Student: What chemical problem does this site pose?

Tutor: The target, a nuclease from Marinovum algicola, presents a largely helical surface that mixes charged, polar and nonpolar side chains. An antibody must replace the water it strips from polar groups while fitting closely against the rest. All structures and binding effects here come from computation, and none has been tested experimentally.

Student: The target sequence is: MNARKTILMTALTLCAGLPVAAAETLRGEIWAYVHPDDGYAEALDSVRVADQRVRLANIDNVQMSDRDARRALRAIDNSIGGKPAVCRITHIDGKGRLNGTCKIGQWDVGDILVKAGYAFHR

The starting Fv, numbered sequentially along each chain, is: VH: QVQLVQSGAEVKKPGASVKVSCKASGYTFTDYYIHWVRQAPGQGLEWIGEFDPDESDTNYNEKFKSKATMTVDTSTNTAYMELSSLRSEDTAVYYCASQPQDSIFNPLDYWGQGTLVTVSS VL: DIQMTQSPSSLSASVGDRVTITCSASSSAGFLYWYQQKPGKAPKLLIYDTSSLESGVPSRFSGSGSGTDYTFTISSLQPEDIATYYCQQSRGFKFTFGQGTKVEIK

Predicted structure:
């Protein structure tokens, strides 16, 4: 049936990621990114694919309240959660995060978030 | 079969309050946002706000933040909107509408029949 | 908040005519919807996400646009299409309606 309405607060730190220098493409089920150490609004520039955070390089954060950010993360999970995605990793930023773009079929995930009002195009 | 059935028309004097009800059936009440929309006579539609019955949370249009109070009773699948300090410009038809929570593409799918609130001295 | 401006405010056309209504947003709109409202009735969804027809809606209704400019078209006006039409945007958890376009038959 449909995905849970409540955003999962799964710790990302428990997953061993691919060596960054070796990976250009990351494939797996996509989920909203949620981590105990990050605020909800901070999380909206990212998704989780193959148990790894991918910061979406084609978008920037929107200012929003904690409540609105939680609603947005839940909407992401409800709309696209569990679908197969392909992420093309372009670089690692100064915080060690994978940065790239992600697609579900032909749909760019960053474009979806911008259209929803959860992000701006970079 | 989805239905939103609203309470009947109200006539009020300025300064009074009114509470409009909206009973939902035919769907799981907590799977939908409940919205309130008003339409003054001969005018367009104006969004008042939404209630999330799953999180018990509200999101008001700033224009209505001090005018409207939205609540729900999940045991009866009924949404309520109370309008306070009524003025003649609050005369309008008030609609409830439901929006599924399962997609960012969702419109206001189902609408109640509307409740006319008339404010006159 | 994003303001939605519809044009025209009203129009009269003959049965069979092509009818076009526009919505302009004050800044880039998010998801865009079109509703039909007949006198004394609640609005009814016709089009969601700019151009997708709701189930049961006749194919003579269509929508297009992006960014700030959107168009709603009735390809061949029918008598039962007499109504007021509203655009509505949904971006950032705010809902804004256009002021409406009243469509009548000559």
């Amino acid at each position: 049936m449909n995905a849970r309405k409540t955003i999962l607060m799964t710790a990302l730190t428990l997953c061993a990621g691919l060596p960054v220098a070796a990976a250009e493409t990351l494939r797996g089920e996509i989920w909203a990114y949620v981590h105990p150490d990050d605020g909800y609004a901070e999380a909206l520039d990212s998704v989780r694919v193959a148990d790894q955070r991918v910061r979406l390089a084609n978008i920037d954060n929107v200012q929003m309240s904690d409540r609105d950010a939680r609603r947005a993360l839940r909407a992401i999970d409800n709309s696209i959660g569990g679908k197969p995605a392909v992420c093309r990793i372009t670089h690692i930023d100064g915080k060690g995060r994978l940065n790239g773009t992600c697609k579900i079929g032909q749909w760019d995930v960053g474009d979806i978030l911008v259209k929803a009002g959860y992000a701006f195009h970079r | 079969q989805v239905q939103l059935v609203q309470s009947g028309a109200e006539v009020k004097k300025p300064g009074a309050s009114v509470k409009v009800s909206c009973k939902a059936s035919g769907y799981t009440f907590t799977d939908y946002y409940i919205h309130w929309v008003r339409q003054a006579p001969g005018q367009g539609l104006e969004w008042i706000g939404e209630f999330d019955p799953d999180e018990s949370d509200t999101n008001y249009n700033e224009k209505f933040k001090s005018k409207a109070t939205m609540t729900v009773d999940t045991s009866t699948n009924t949404a309520y909107m109370e309008l306070s300090s009524l003025r003649s410009e609050d005369t309008a038809v008030y609609y409830c509408a439901s929006q599924p929570q399962d997609s960012i593409f969702n419109p206001l799918d189902y609408w109640g029949q509307g409740t006319l609130v008339t404010v006159s001295s | 908040d994003i303001q939605m401006t519809q044009s025209p405010s009203s129009l009269s056309a003959s049965v069979g005519d092509r009818v076009t209504i526009t919505c302009s947003a004050s800044s880039s709109a998010g998801f865009l919807y079109w509703y039909q409202q007949k006198p004394g009735k609640a609005p009814k969804l016709l089009i969601y996400d700019t151009s997708s027809l709701e189930s049961g809606v006749p194919s003579r209704f269509s929508g297009s646009g992006s960014g700030t400019d959107y168009t709603f078209t009735i390809s061949s006006l029918q008598p039962e299409d007499i109504a007021t039409y509203y655009c509505q945007q949904s971006r950032g958890f705010k809902f804004t309606f256009g002021q409406g376009t009243k469509v009548e038959i000559k």

We compare each step with the reference, the best design so far. Does VH Y32F + VL G30V bind more tightly than the start?

Tutor: No, less tightly, by prediction. The mutations remove a hydroxyl in CDR-H1 and add a branched side chain in CDR-L1. Neither design settles into a reliable pose, so contacts cannot explain the difference.

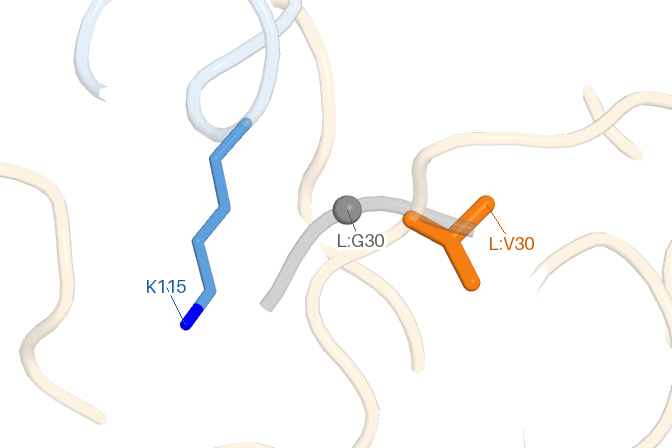
VL G30V near target Lys115, with the old side chain gray, the new one orange and target residues blue. Only one of the repeated predictions is pictured each time, with dashes for its possible hydrogen bonds; the text goes by what most predictions agree on, which may be fewer bonds.

Student: Does VH E55Y gain or lose affinity?

Tutor: Neither; predicted affinity is about the same. An aromatic ring replaces an acid in CDR-H2, but the placement remains uncertain and we keep the start.

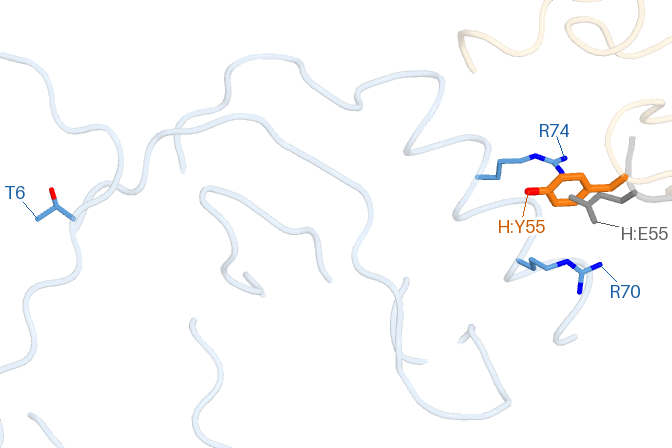
VH E55Y with target Thr6, Arg70 and Arg74.

Student: Does VH Q99F favour binding?

Tutor: The model favours it, making this the reference. A credible pose appears, with Phe99 in CDR-H3 just grazing target Arg71. So light a contact explains little; perhaps the ring helps shape the loop.

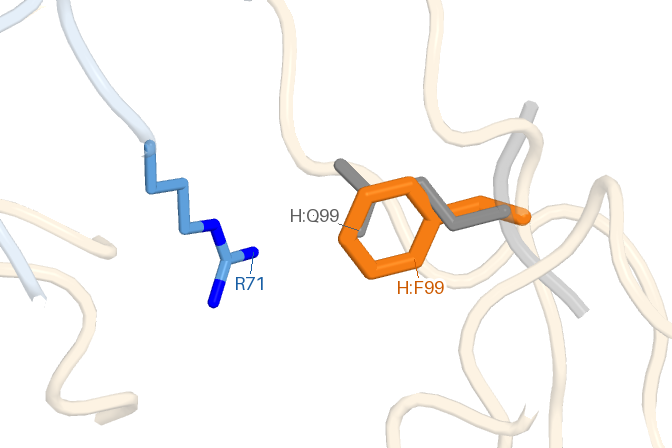
VH Q99F with target Arg71.

Student: Is VH E50K worth pursuing?

Tutor: No, it is predicted to bind much worse. Glu50 in CDR-H2 forms a salt bridge with target Arg71. Lysine would put like charges together, which may be why the pose becomes unreliable.

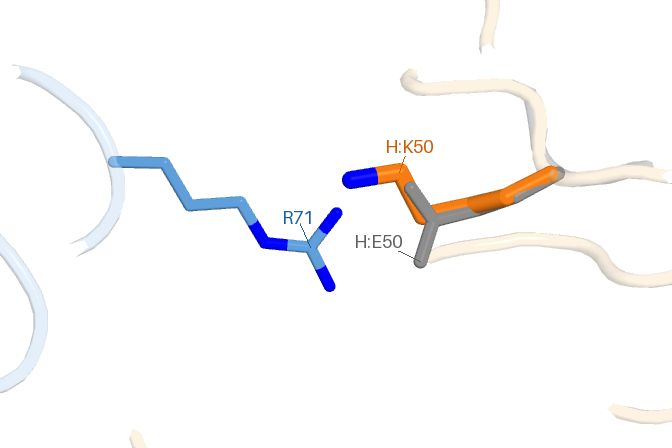
VH E50K laid onto the earlier pose, with target Arg71.

Student: Is VH D52W + VL G30Y a neutral change?

Tutor: No, it is strongly detrimental in the model. VH Asp52 pairs with target Arg74, while VL Gly30 brushes target Val114 and Lys115. With both made aromatic, no dependable pose remains. The lost charge or the added bulk could be responsible.

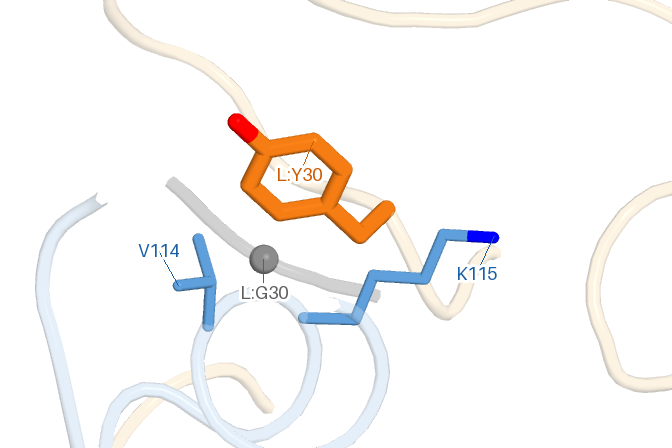
VL G30Y with target Val114 and Lys115.

Student: How does VH N106H change affinity?

Tutor: It probably lowers it sharply, as modelled. Asn106 in CDR-H3 only skims target Arg71, yet histidine leaves the placement uncertain. That faint contact does not account for the loss.

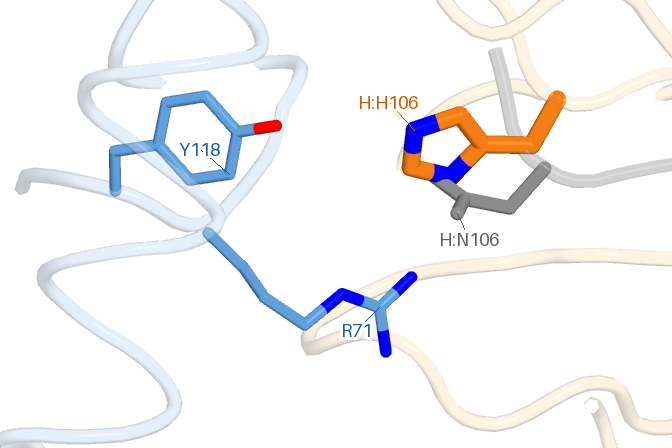
VH N106H with target Arg71 and Tyr118.

Student: Does VH N59E bind more tightly?

Tutor: No, the prediction is far weaker binding, without a clear pose. Asn59 in CDR-H2 lightly touches target Arg67 and Arg71, so an acid looks attractive. But target Asp68 is also nearby, and repulsion or poor geometry might outweigh the attraction.

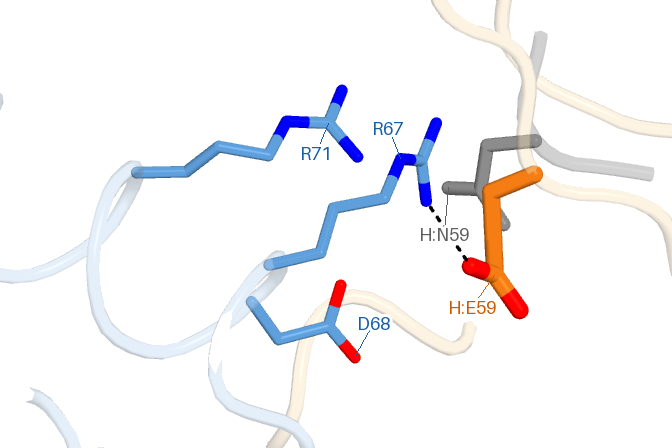
VH N59E with target Arg67, Asp68 and Arg71.

Student: Does VH E55Y gain or lose affinity on the Phe99 background?

Tutor: It loses predicted affinity. Glu55 now has a salt bridge to target Arg74, which tyrosine cannot make, and the pose grows doubtful. The same mutation seems to cost more once there is a defined interaction to break.

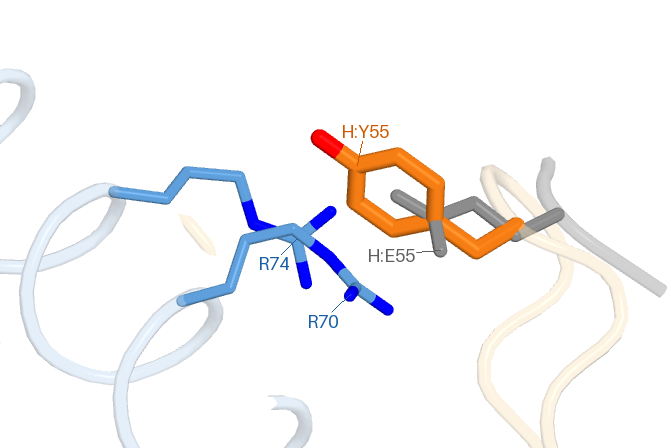
VH E55Y with target Arg70 and Arg74.

Student: Does VL R91V favour binding?

Tutor: It does computationally, and becomes the reference. Arg91 in CDR-L3 hydrogen-bonds to the backbone of target Val114 and Ala119 and rests against Gly117 and Phe120. Valine keeps only the Gly117 contact, but VH Asp102 gains a backbone hydrogen bond to target Asn78. The benefit may therefore be indirect.

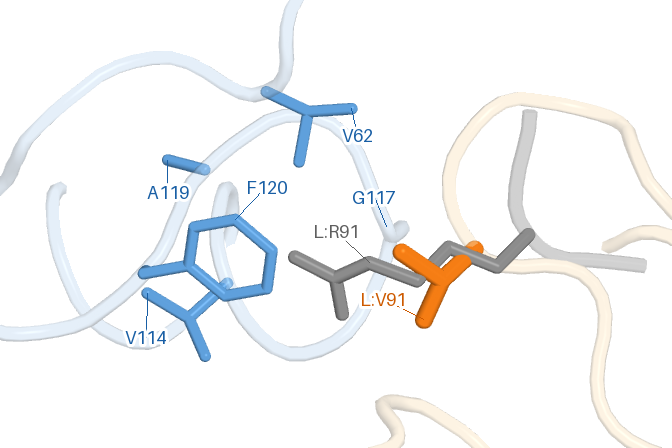
VL R91V with target Val114, Gly117, Ala119 and Phe120.

Student: Is VH E55D worth pursuing?

Tutor: Not here; modelled binding is worse. Glu55 now only just reaches target Arg74, and aspartate makes no lasting contact. It keeps the charge but, one methylene shorter, apparently falls short in this pose.

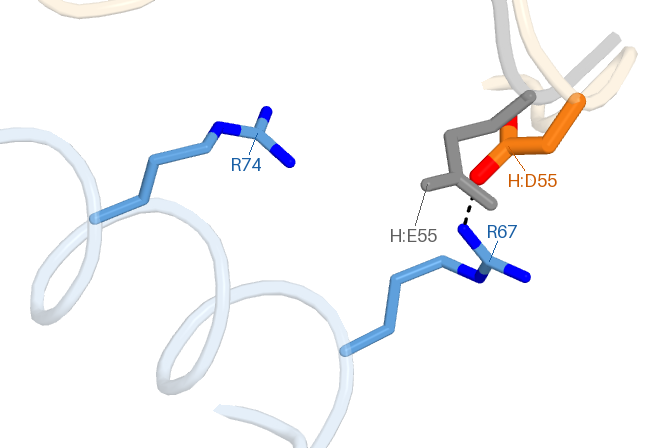
VH E55D with target Arg67 and Arg74.

Student: Is VH S103V neutral?

Tutor: No, it is predicted to be very damaging. Ser103 in CDR-H3 brushes target Ala75, Ser79 and Tyr118, whereas valine gives no trustworthy pose. A branched, nonpolar side chain may crowd this spot or distort the loop.

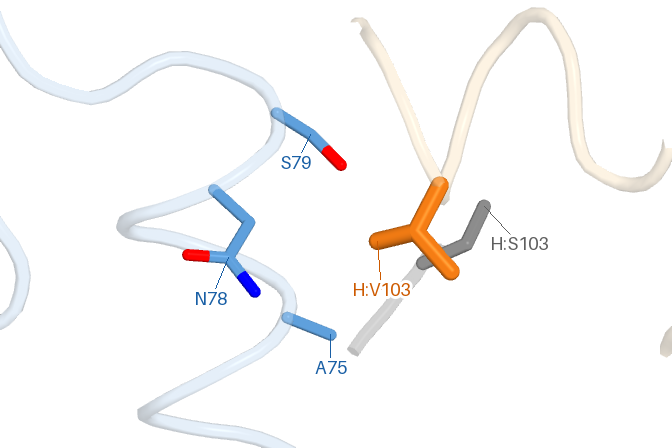
VH S103V with target Ala75, Asn78 and Ser79.

Student: How does VH D102T change affinity?

Tutor: Expect a steep fall. Asp102 lies against target Arg74 and Asn78, with a salt bridge to the former and a backbone hydrogen bond to the latter. Threonine removes the charge and adds branching beside the backbone; either could explain why the pose is no longer reliable.

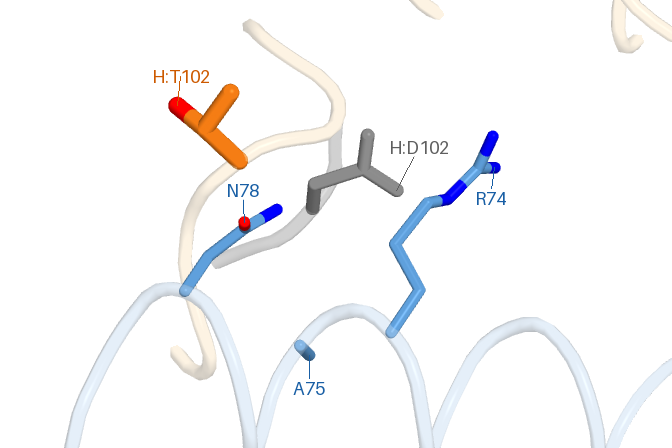
VH D102T with target Arg74, Ala75 and Asn78.

Student: Does VL S52N + S90A + V91R bind more tightly?

Tutor: Yes, according to the model, and all three carry forward. VL Asn52 and Ala90 lightly touch target Gln106 and Lys115 respectively, where the serines had no steady partner. The restored Arg91 keeps the Gly117 contact and bonds to the Val114 backbone again.

The pose also shifts. VH Tyr33 and Glu50 release target Arg71, which pairs with VH Asp57 instead. VH Glu55 settles against target Arg74, and VH Gln101 hydrogen-bonds to target Asn78. No single mutation can take the credit.

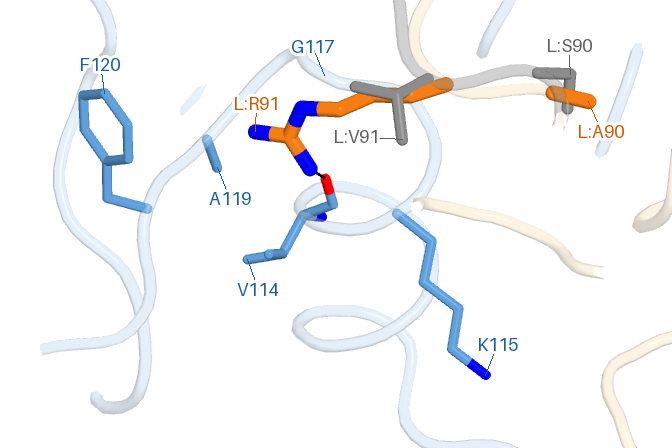
VL V91R and S90A, with the old binder laid onto the new pose, near target Val114, Lys115 and Gly117.

Student: Does VH N59D + VL G30R + VL R91K gain or lose affinity?

Tutor: It loses a great deal of predicted affinity, and the pose becomes uncertain. VH Asn59 grazes target Arg71, so this is another acid at that position. VL Gly30 borders target Lys115, which could repel arginine, and VL Lys91 may not reproduce arginine's bond to the target Val114 backbone. These effects cannot be separated.

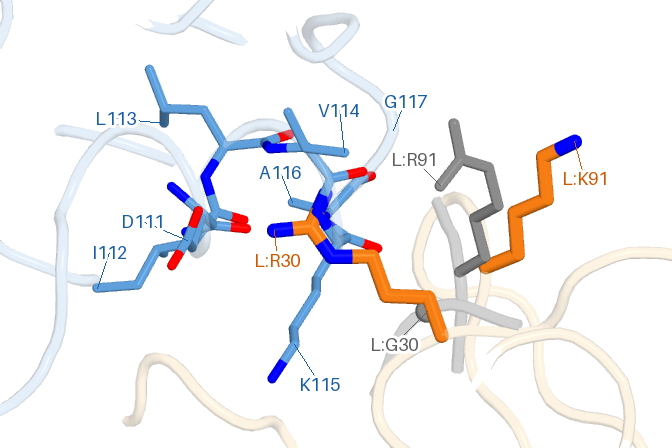
VL R91K and G30R laid onto the earlier pose, with target Val114, Lys115 and Gly117.

Student: Does VH E55D + D102N favour binding?

Tutor: The prediction favours it, so it becomes the reference. Asp55 preserves glutamate's packing and salt bridge with target Arg74; the shifted pose apparently lets the shorter acid reach. Asn102 keeps aspartate's backbone hydrogen bond to target Lys83, which needs no side-chain charge. Elsewhere, VH Asn59 gains a hydrogen bond to target Arg71 and VH Ile104 meets target Trp107. The gain belongs to the pair.

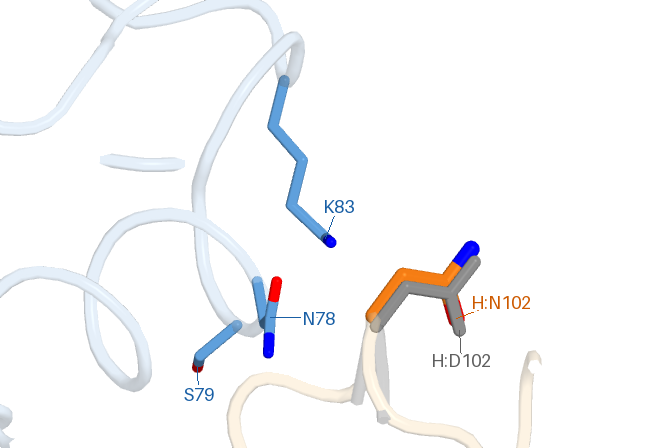
VH D102N with target Asn78, Ser79 and Lys83.

Student: Is VL F95Y worth pursuing?

Tutor: Not for binding, which is predicted to stay about the same. Neither ring at this CDR-L3 position holds a target contact, so the added hydroxyl seems to have nothing to offer. We keep Phe95.

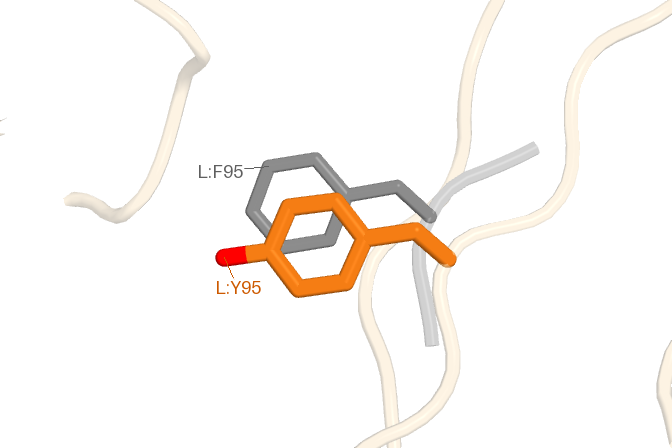
VL F95Y, with no target residue close enough to draw.

Student: Is VL F93S neutral?

Tutor: Yes, roughly neutral in the model. Phe93 in CDR-L3 lies against target Arg71, Ala72 and Tyr118, while serine merely brushes Ala116 and Tyr118. The VH Asn59 bond to target Arg71 and the VH Ile104 contact with target Trp107 also disappear. The contacts do not explain why this costs so little, and the reference stays.

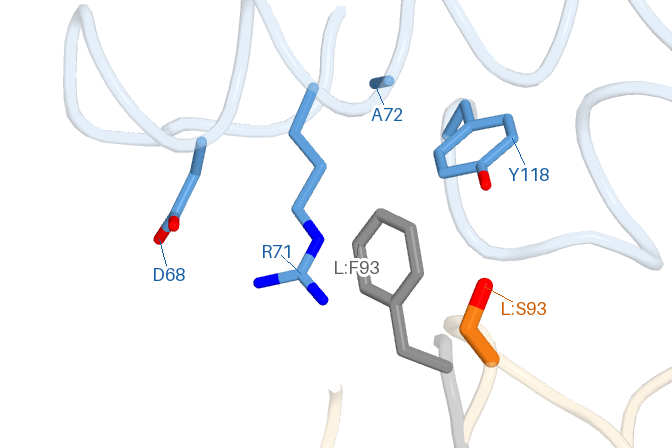
VL F93S with target Asp68, Arg71, Ala72 and Tyr118.

Student: Which design is best overall?

Tutor: The one carrying VH E55D + Q99F + D102N and VL S52N + S90A, with VL Arg91 back as it began. Its predicted binding is far better than the start's, though the interface is modelled with only moderate confidence.

Its sequence is: VH: QVQLVQSGAEVKKPGASVKVSCKASGYTFTDYYIHWVRQAPGQGLEWIGEFDPDDSDTNYNEKFKSKATMTVDTSTNTAYMELSSLRSEDTAVYYCASFPQNSIFNPLDYWGQGTLVTVSS VL: DIQMTQSPSSLSASVGDRVTITCSASSSAGFLYWYQQKPGKAPKLLIYDTSNLESGVPSRFSGSGSGTDYTFTISSLQPEDIATYYCQQARGFKFTFGQGTKVEIK

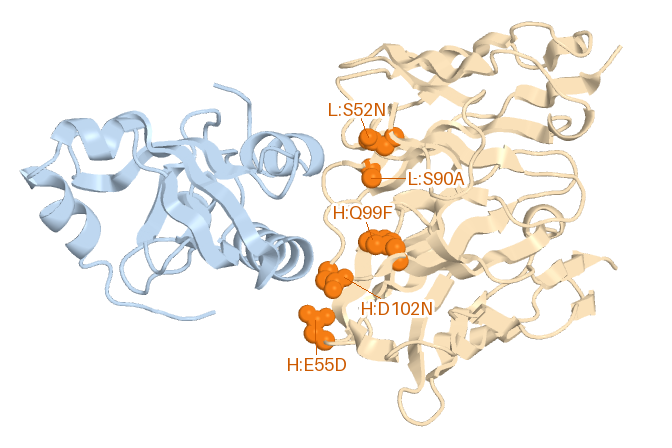
The final complex, with the target pale blue, the binder pale orange and side chains that differ from the start as orange spheres.

Student: So what does this target want from a binder?

Tutor: The predictions favour acids placed to meet its basic residues: VH Asp52, Asp54 and Asp55 around target Arg74, VH Asp57 at Arg71, and VL Asp49 at Lys115. They also favour neutral hydrogen bonding, from VH Asn59 to target Arg71, VH Tyr33 and Gln101 to Asn78, and the CDR-H3 backbone to Ser79 and Lys83.

Nonpolar side chains cover the rest. VH Ile104 and Phe105 meet target Trp107, and VL Phe31 meets target Ile112, Lys115 and Ala116. VL Arg91 and Gly92 bond to the target backbone, although valine at 91 is favoured in an earlier setting. VH Phe99 helps with little direct contact, whereas the VL Phe93 ring seems dispensable.

In VH, the models argue against lysine at 50, tyrosine at 55, acids at 59, threonine at 102, valine at 103 and histidine at 106, though most of these are seen only before the pose shifts. Enlarging VL Gly30 is suspect, but never examined alone. Judge each side chain's charge and reach in the current pose, because a shift can change its partners.